# Mutating a minibinder against an LpdD-like chaperone-like protein

The target was the LpdD-like chaperone-like domain-containing protein from Bacillota.

Target sequence: METQFSRQEGEMPYRVSISAVPIGNDLVVMVCGGEKPHVGAVAVSIHRPSLKNPELTSATTSVFTLVGHKEDELAKVMAQKIASTLRKNVILTAGIHIDDISDEGIKIIETNCRILLESLISHYLNE

Starting binder sequence: GRIIRLTYSQLEALLADFLANPDNYSDEEQEVLEALRIFYQIGSLQSYSVYEEDVGKDITISRDLEDGTIEVDVDFEDGDVTIDIDDDDN

The two are predicted to dock like this:
């Protein structure tokens, strides 16, 4: 029915990879990158009608962040946007690690993630 | 947005009171206490958060790695939430 999505963005050490696997109307999404990919946070985003305007779609997002990791904002932003935009329930893992990352490096990672997110959304909107 | 800091003992006492006396808490306070309960029950998380995109409700429960203090960060854009044992009725 819908196809899998897999893309990379950026160059090492700032390369980010995203994979999405459809399961019915739901998505399982994996975001990883950097020098030592892992799982740092898990987001579950459940779409629902907006409480402010039932004709629009919104989401409730829960994020679990594992001890010693900080990917919660990334996981939240990506899962929430996918769920509310595509009307799909999302389970998303995020794990990006770069030793001693600079503020500029963080901005590069954020840019790469934004590009991948837009590409993922475009992929499923065009199916 | 409001930030509350709890020791682990204070967290346990607060959850025990919530379980015994849920009607003493507003609906919004109960939302925060349920997030606290999940964080406490899992036990090995750096943080647990719940976000309601359209109404701007953000609840984050996190652990300070330096002293073990539990931080409860509540940001309800469209409303106020007060979880303050000292401010309620004491």
């Amino acid at each position: 029915m819908e196809t899998q999505f897999s893309r990379q963005e950026g160059e090492m050490p700032y390369r980010v990879s995203i994979s999405a696997v459809p399961i019915g109307n739901d998505l399982v999404v994996m975001v990883c990158g950097g020098e030592k990919p892992h799982v740092g946070a898990v987001a579950v985003s459940i779409h629902r009608p907006s409480l402010k305007n039932p004709e629009l779609t919104s989401a409730t997002t829960s994020v679990f962040t594992l001890v010693g990791h900080k990917e919660d904002e990334l996981a939240k932003v990506m899962a929430q946007k996918i769920a509310s935009t595509l009307r799909k329930n999302v389970i998303l893992t995020a794990g990006i690690h770069i030793d001693d990352i600079s503020d500029e490096g963080i901005k590069i990672i954020e840019t790469n993630c934004r590009i991948l997110l837009e590409s993922l959304i475009s992929h499923y909107l065009n199916e | 947005g409001r930030i509350i800091r709890l020791t682990y003992s204070q967290l346990e006492a607060l959850l025990a009171d919530f379980l015994a006396n849920p009607d003493n808490y507003s609906d919004e306070e109960q939302e925060v206490l349920e997030a606290l309960r999940i964080f406490y029950q899992i036990g090995s998380l750096q943080s647990y958060s719940v976000y309601e995109e359209d109404v701007g409700k953000d609840i984050t429960i996190s652990r300070d790695l330096e002293d073990g203090t539990i931080e409860v960060d509540v940001d309800f854009e469209d409303g106020d939430v007060t979880i303050d044992i000292d401010d309620d009725d004491n």

All structures and binding effects described here were predicted by computation, and none was measured in an experiment.

## Candidate 1: S44->N

With S44->N in the binder, predicted binding was stronger than for the starting design. This loop serine had no lasting contact with the target, whereas asparagine grazed target V67, and binder L65 also came to rest against that valine. The benefit may have come from a small local adjustment, since asparagine itself made so little contact. This became the current lead.

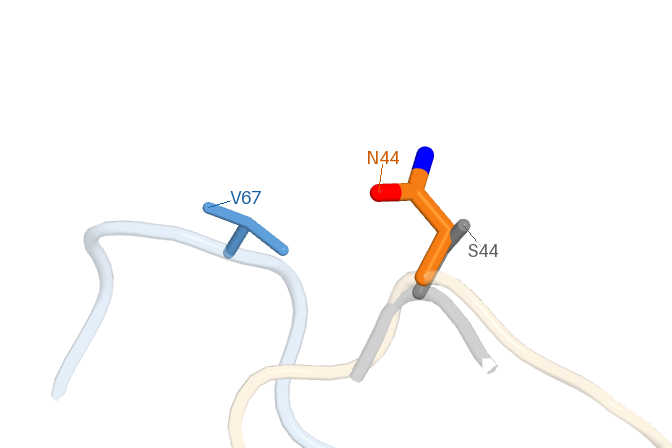
Binder S44->N near target V67, with the old side chain in gray, the new one in orange and target residues in blue. Only one of the repeated predictions is pictured each time, with dashes for its possible hydrogen bonds; the discussion ignores those that don't recur across predictions.

## Candidate 2: Y48->F

Y48->F left predicted binding about the same as the current lead's. From the binder's second strand, either ring lay against target S62 and F64, suggesting that the tyrosine hydroxyl was dispensable. The mutation was not carried forward.

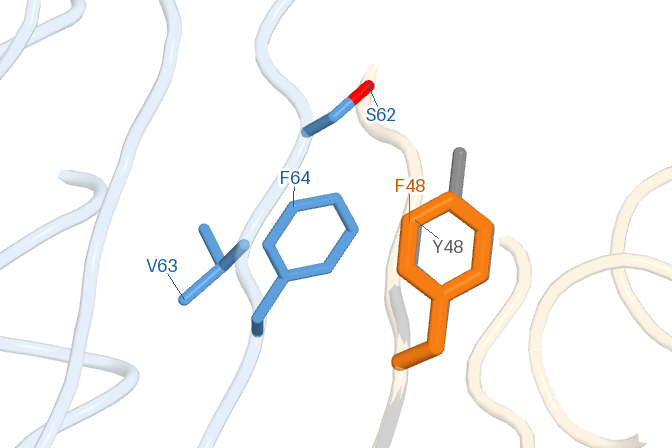
Binder Y48->F beside target S62, V63 and F64.

## Candidate 3: E52->M

E52->M made no appreciable difference to predicted binding. Methionine still touched target T60 from the second strand, but gave up glutamate's hydrogen bond to it and the salt bridge with target R48. Binder E53 also lost hydrogen bonds to target S58 and A59. These polar contacts apparently brought little net benefit. The current lead stood.

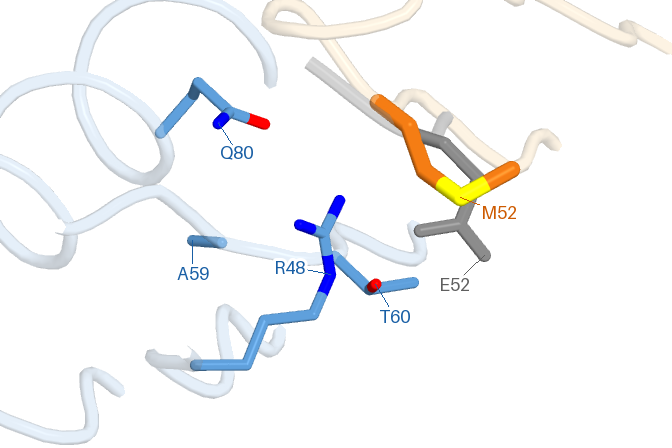
Binder E52->M with target R48, A59, T60 and Q80.

## Candidate 4: S47->H

The S47->H candidate was predicted to bind much more weakly and was dropped. Histidine preserved the strand's backbone pairing with target T65 and pressed against target T65 and H69, but serine's side-chain hydrogen bond to T65 disappeared. Binder Q46 lost its packing with target T65 and its bond to target G68. The rigid ring may have fitted poorly enough to disturb its neighbor.

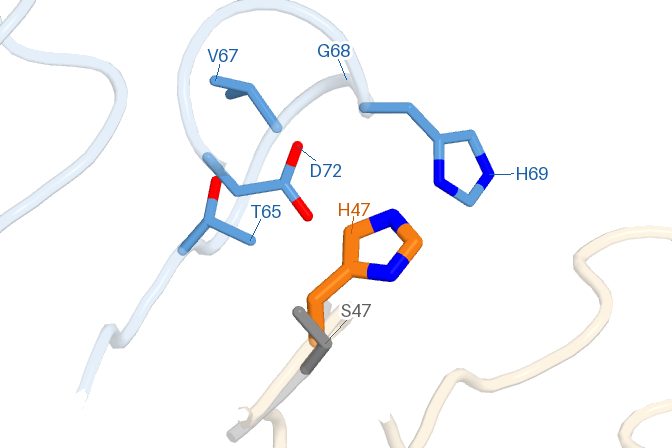
Binder S47->H among target T65, V67, G68, H69 and D72.

## Candidate 5: Y51->E

Predicted binding was essentially unchanged by Y51->E, which was not kept. On the second strand, tyrosine had covered target T61, V63 and K76. Glutamate retained the backbone bond to T61 and the contact with K76, now forming a salt bridge with that lysine. The charge pair plausibly made up for the lost packing.

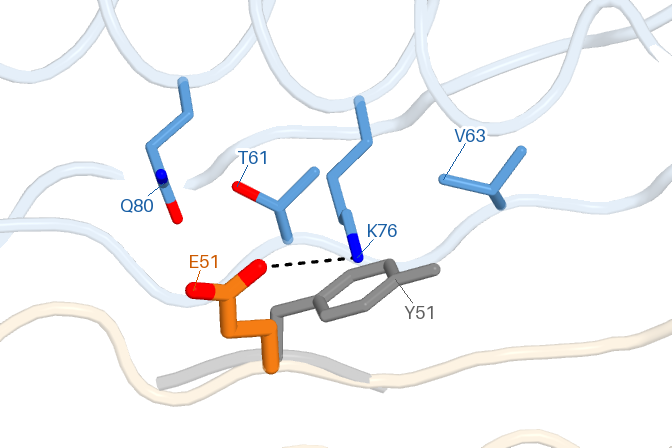
Binder Y51->E facing target T61, V63, K76 and Q80.

## Candidate 6: Q46->A

With Q46->A, the binder was predicted to bind about as tightly as before. Alanine kept the strand's backbone bond and packing with target T65, lost the hydrogen bond to the backbone of target G68, and picked up contact with target L66. Glutamine's long side chain thus seemed nonessential here, though it remained in the current lead.

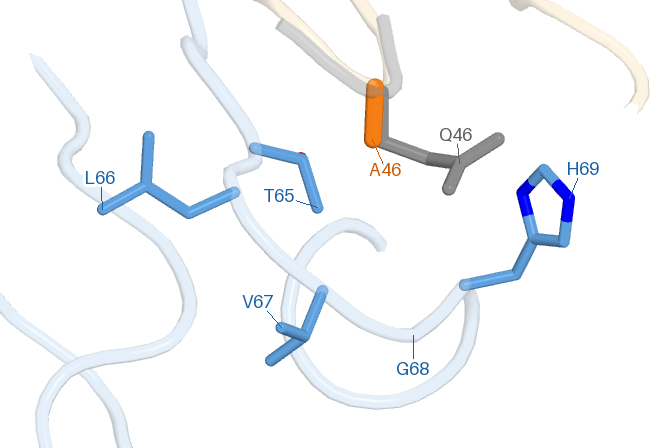
Binder Q46->A alongside target T65 through H69.

## Candidate 7: L45->V, E52->S and V55->I

Together, L45->V, E52->S and V55->I made predicted binding much weaker, and none was retained. In the loop before the binder's second strand, V45 lost leucine's contact with target F64 and only skimmed target T65 and V67. Binder S52 lacked glutamate's bonds to target R48 and T60, while I55, in the following loop, shifted from target L51 and K52 to R48 and L51.

Since methionine had shed the same bonds at position 52 harmlessly, uncovering target F64 was a reasonable suspect, but no mutation was isolated.

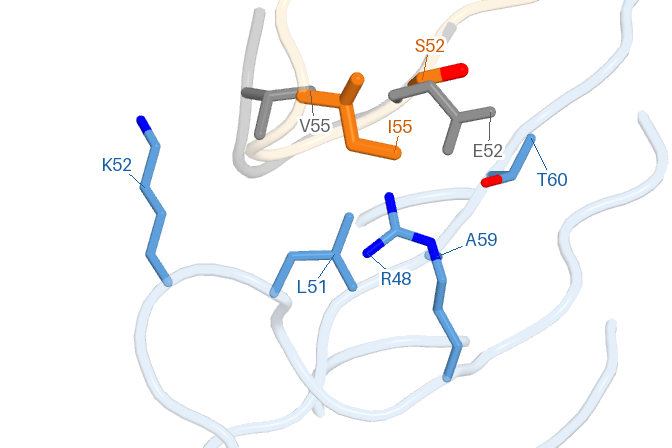
Binder E52->S and V55->I with target R48, L51, K52, A59 and T60.

## Candidate 8: I61->F

Predicted binding was far weaker after I61->F, so isoleucine stayed. It sat on the binder's third strand without any persistent target contact, and the mutant could not be placed reliably on the target. Contacts did not explain this result, though a bulky ring might have disrupted the binder's own packing.

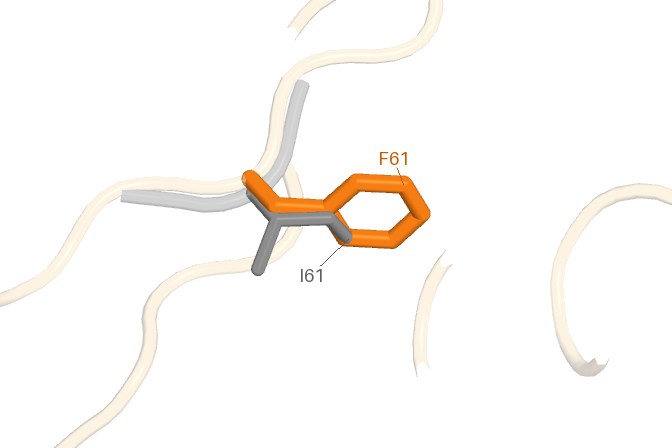
Binder I61->F, with no target residue near enough to be drawn.

## Candidate 9: S47->R

S47->R had little effect on predicted binding and was not adopted. Like histidine, arginine kept the backbone pairing with target T65 while losing serine's side-chain bond. However, it also reached target D72 to form a salt bridge. Its flexibility and this new partner may explain why it was tolerated where histidine was not.

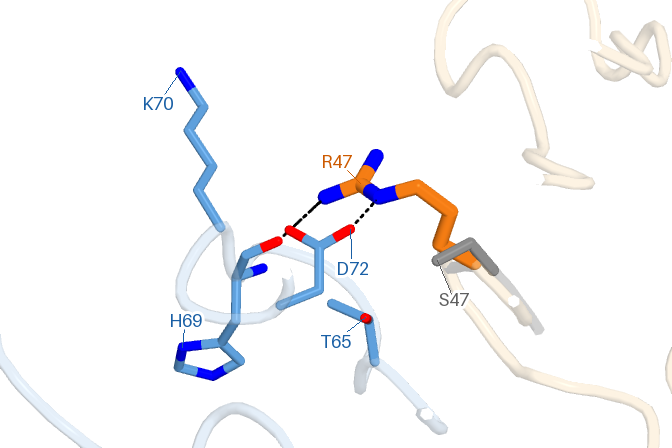
Binder S47->R near target T65, H69, K70 and D72.

## Candidate 10: D54->T

D54->T sharply weakened predicted binding and was discarded. This binder loop aspartate had formed a salt bridge with target R48 and hydrogen bonds with target S50, L51, K52 and S58. Threonine held on to S58 alone. A neutral, branched side chain probably could not replace a carboxylate that both paired with arginine and accepted bonds from the surrounding loop.

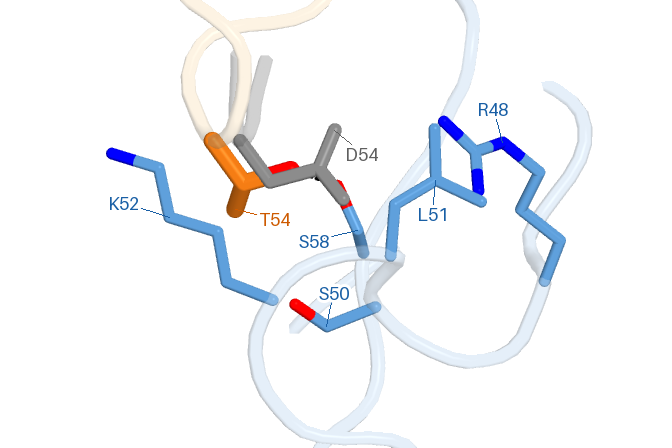
Binder D54->T among target R48, S50, L51, K52 and S58.

## Candidate 11: E52->K

The E52->K candidate was predicted to bind more tightly. Lysine rested against target T60, without glutamate's hydrogen bond to it or the salt bridge to target R48. The contact changes matched those of the inconsequential methionine mutation, so they did not explain the gain. Longer-range electrostatics in this acidic binder were one possibility. The current lead now carried S44->N and E52->K.

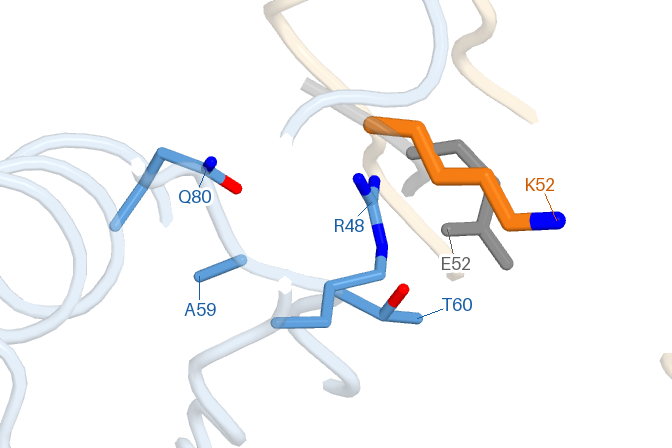
Binder E52->K with target R48, A59, T60 and Q80.

## Candidate 12: Y48->I

With Y48->I, predicted binding was much weaker, and tyrosine was retained. In the current lead it had hydrogen-bonded to target S62 and lain across both S62 and F64, whereas isoleucine reached only F64. Because phenylalanine had been tolerated earlier, losing the broad aromatic ring probably mattered more than losing the hydroxyl.

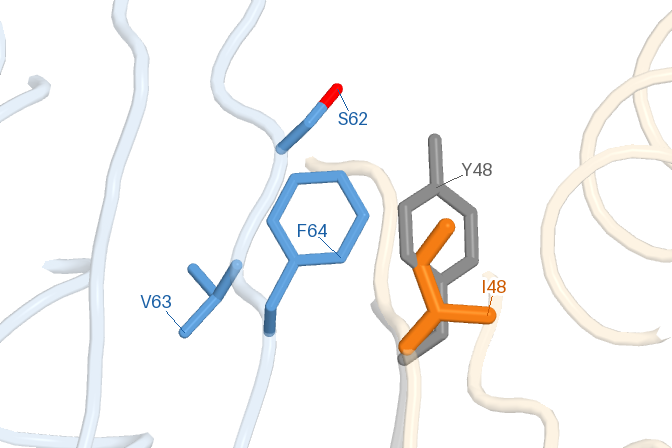
Binder Y48->I beside target S62, V63 and F64.

## Candidate 13: I42->V, Y51->H and E77->S

Combining I42->V, Y51->H and E77->S gave stronger predicted binding. On the binder's second helix, the shorter V42 drew back to a glancing contact with target F64. Binder H51 kept the backbone bond to target T61 and packing with target K76, but lost tyrosine's contact with target Q80. Binder loop position 77 had no stable target contact before or after.

The interface mainly lost contacts, including a salt bridge from binder D58 to target K76, so the gain had no clear explanation and could not be assigned to one mutation. All three entered the current lead.

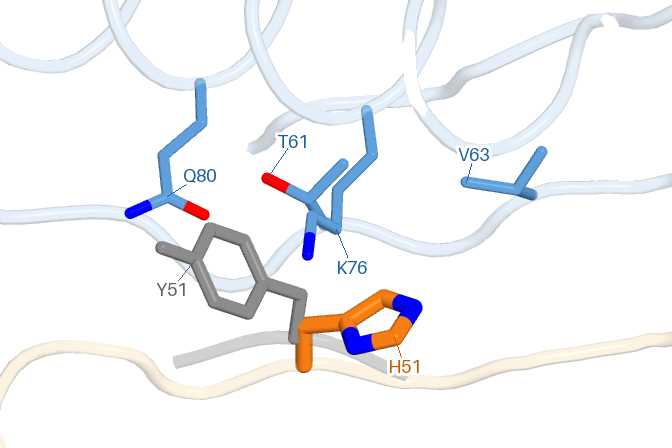
Binder Y51->H facing target T61, V63, K76 and Q80.

## Candidate 14: L45->S, V50->T and E53->D

The candidate with L45->S, V50->T and E53->D was predicted to bind far more weakly and was set aside. Binder S45 only brushed target F64, and neighboring Q46 lost packing with target T65 and its bond to target G68. Binder T50, like valine, made just light contact with the target strand, while D53 settled against target Q80. Losing leucine's hydrophobic contact was again a plausible cause, although the other mutations could have contributed.

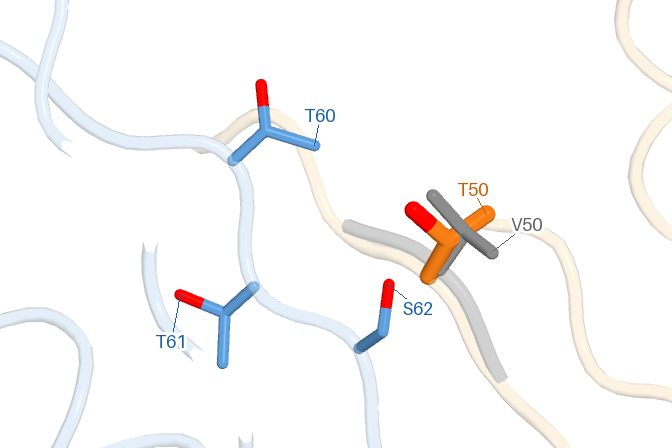
Binder V50->T opposite target T60, T61 and S62.

## Candidate 15: Q46->I

Q46->I led to much weaker predicted binding and was rejected. Glutamine had engaged target T65 and G68, but the mutant yielded no trustworthy bound arrangement for comparison. Given the earlier tolerance of alanine, isoleucine's branching close to the backbone seemed a likelier problem than the missing amide.

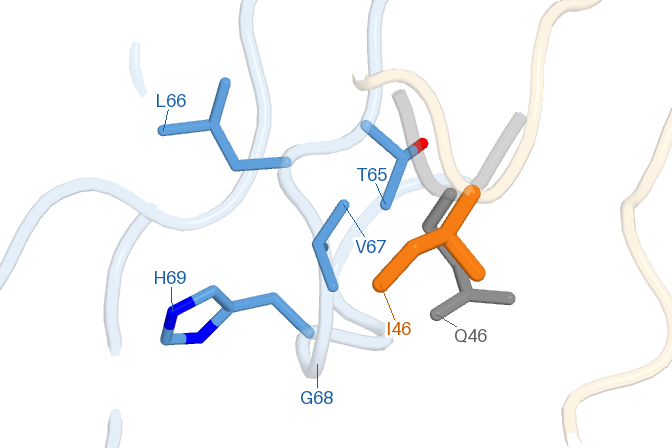
Binder Q46->I, overlaid on the earlier design's pose, near target T65 through H69.

## Candidate 16: L45->A, E53->K and D54->W

Predicted binding fell steeply with L45->A, E53->K and D54->W, leaving the current lead in place. Binder L45 had covered target F64, E53 had grazed target Q80, and D54 had bonded to target R48, S50 and L51. The mutant's placement was too uncertain to assign new contacts. Removing both a hydrophobic contact and a polar anchor could account for the loss, but their shares were unknown.

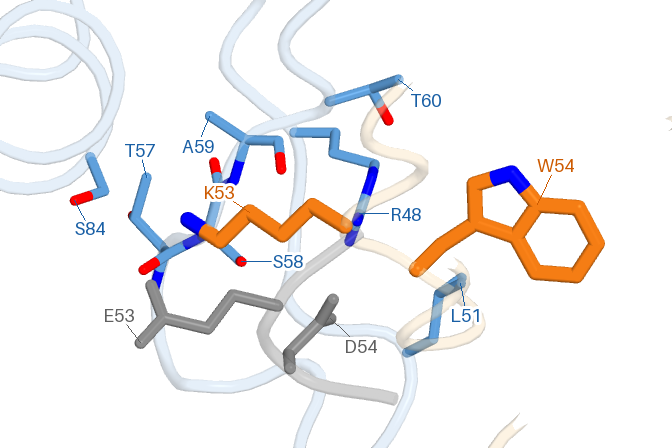
Binder D54->W and E53->K, overlaid on the earlier design's pose, with target residues including R48, L51, S58 and S84.

## Candidate 17: S49->M

S49->M weakened predicted binding and was not kept. Methionine preserved the strand's backbone bond to target V63 and added packing against target V63, D72 and K76. The extra contact did not explain the decline, though fitting a long side chain between the target's strand and helix may have carried a cost.

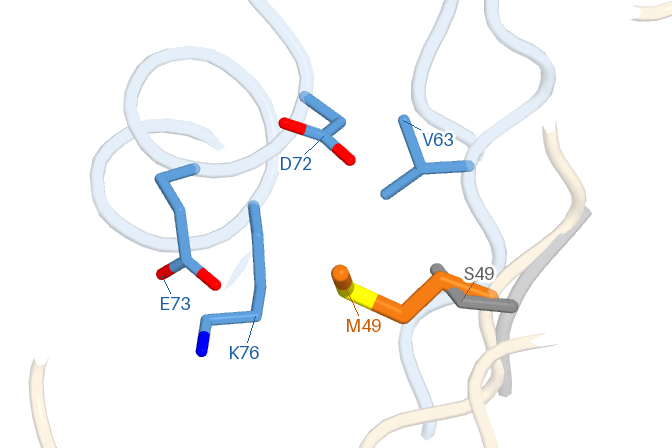
Binder S49->M near target V63, D72, E73 and K76.

## Candidate 18: Q46->S, Y48->F and K52->L

With Q46->S, Y48->F and K52->L, the binder was predicted to bind much more weakly, so the set was dropped. Binder S46 kept the backbone bond to target T65 but lost the packing there and the bond to target G68. Binder F48 still met target S62 and F64, and L52 still met target T60.

Y48->F and Q46->A had each been harmless in an earlier lead. Giving up the favorable lysine may have contributed, but these modest contact changes did not account for so large a loss.

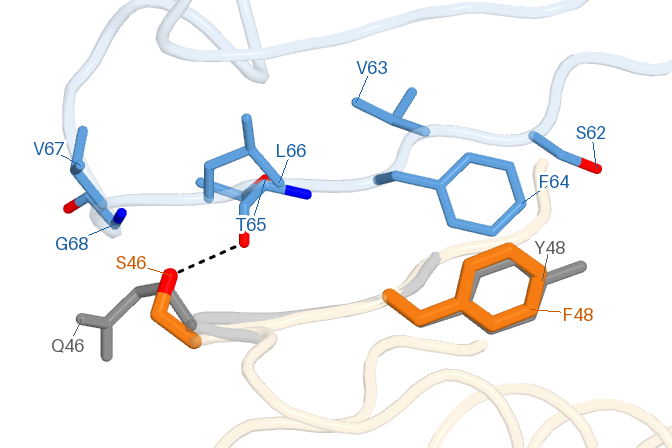
Binder Q46->S and Y48->F along target S62 through G68.

## Candidate 19: S49->N

Predicted binding was weaker with S49->N, and serine stayed. The backbone bond to target V63 persisted, and binder D58 regained its salt bridge with target K76, so the contacts offered no obvious cause. Taken with the methionine result, this suggested that the position preferred a small side chain.

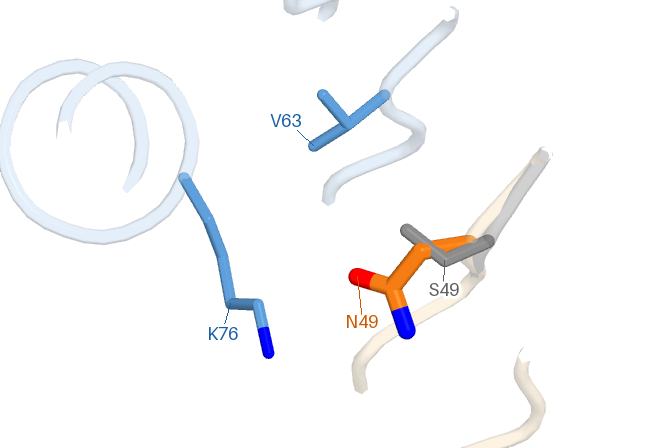
Binder S49->N beside target V63 and K76.

## The final design and what the predictions favor

The best design overall was candidate 13, carrying I42->V, S44->N, Y51->H, E52->K and E77->S. It was predicted to bind much more tightly than the starting binder, and its interface was modelled with confidence.

Final binder sequence: GRIIRLTYSQLEALLADFLANPDNYSDEEQEVLEALRIFYQVGNLQSYSVHKEDVGKDITISRDLEDGTIEVDVDFSDGDVTIDIDDDDN

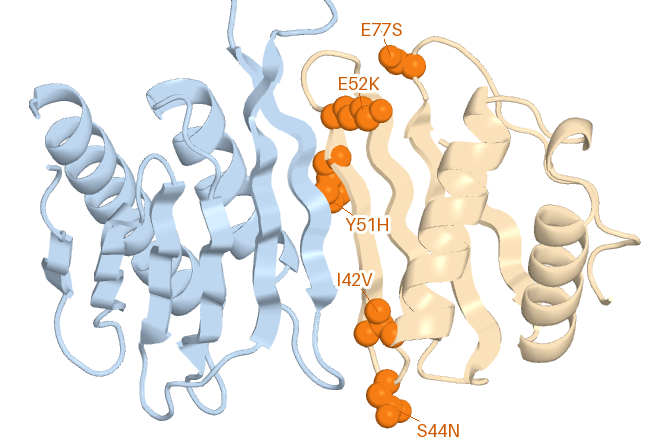
The final complex, with the target in pale blue, the binder in pale orange and side chains that differ from the start as orange spheres.

The predictions favor a binder strand that pairs with the target's strand, through backbone bonds from binder positions 46 and 47 to target T65, 49 to V63, and 51 to T61. Along that binder strand, they favor glutamine or alanine at 46, serine or arginine at 47, an aromatic ring at 48 over target S62 and F64, and a small serine at 49. Position 51 accepted varied side chains against target K76, and lysine did best at 52.

In the flanking binder loops, the predictions favor aspartate at 54, bonded to target R48, S50 and L51. They probably also favor leucine at 45 against target F64, although it was only ever changed alongside other residues.

The binder mutations to avoid, by these predictions, are isoleucine at 46 or 48, histidine at 47, larger side chains at 49, loss of the carboxylate at 54, and phenylalanine at 61.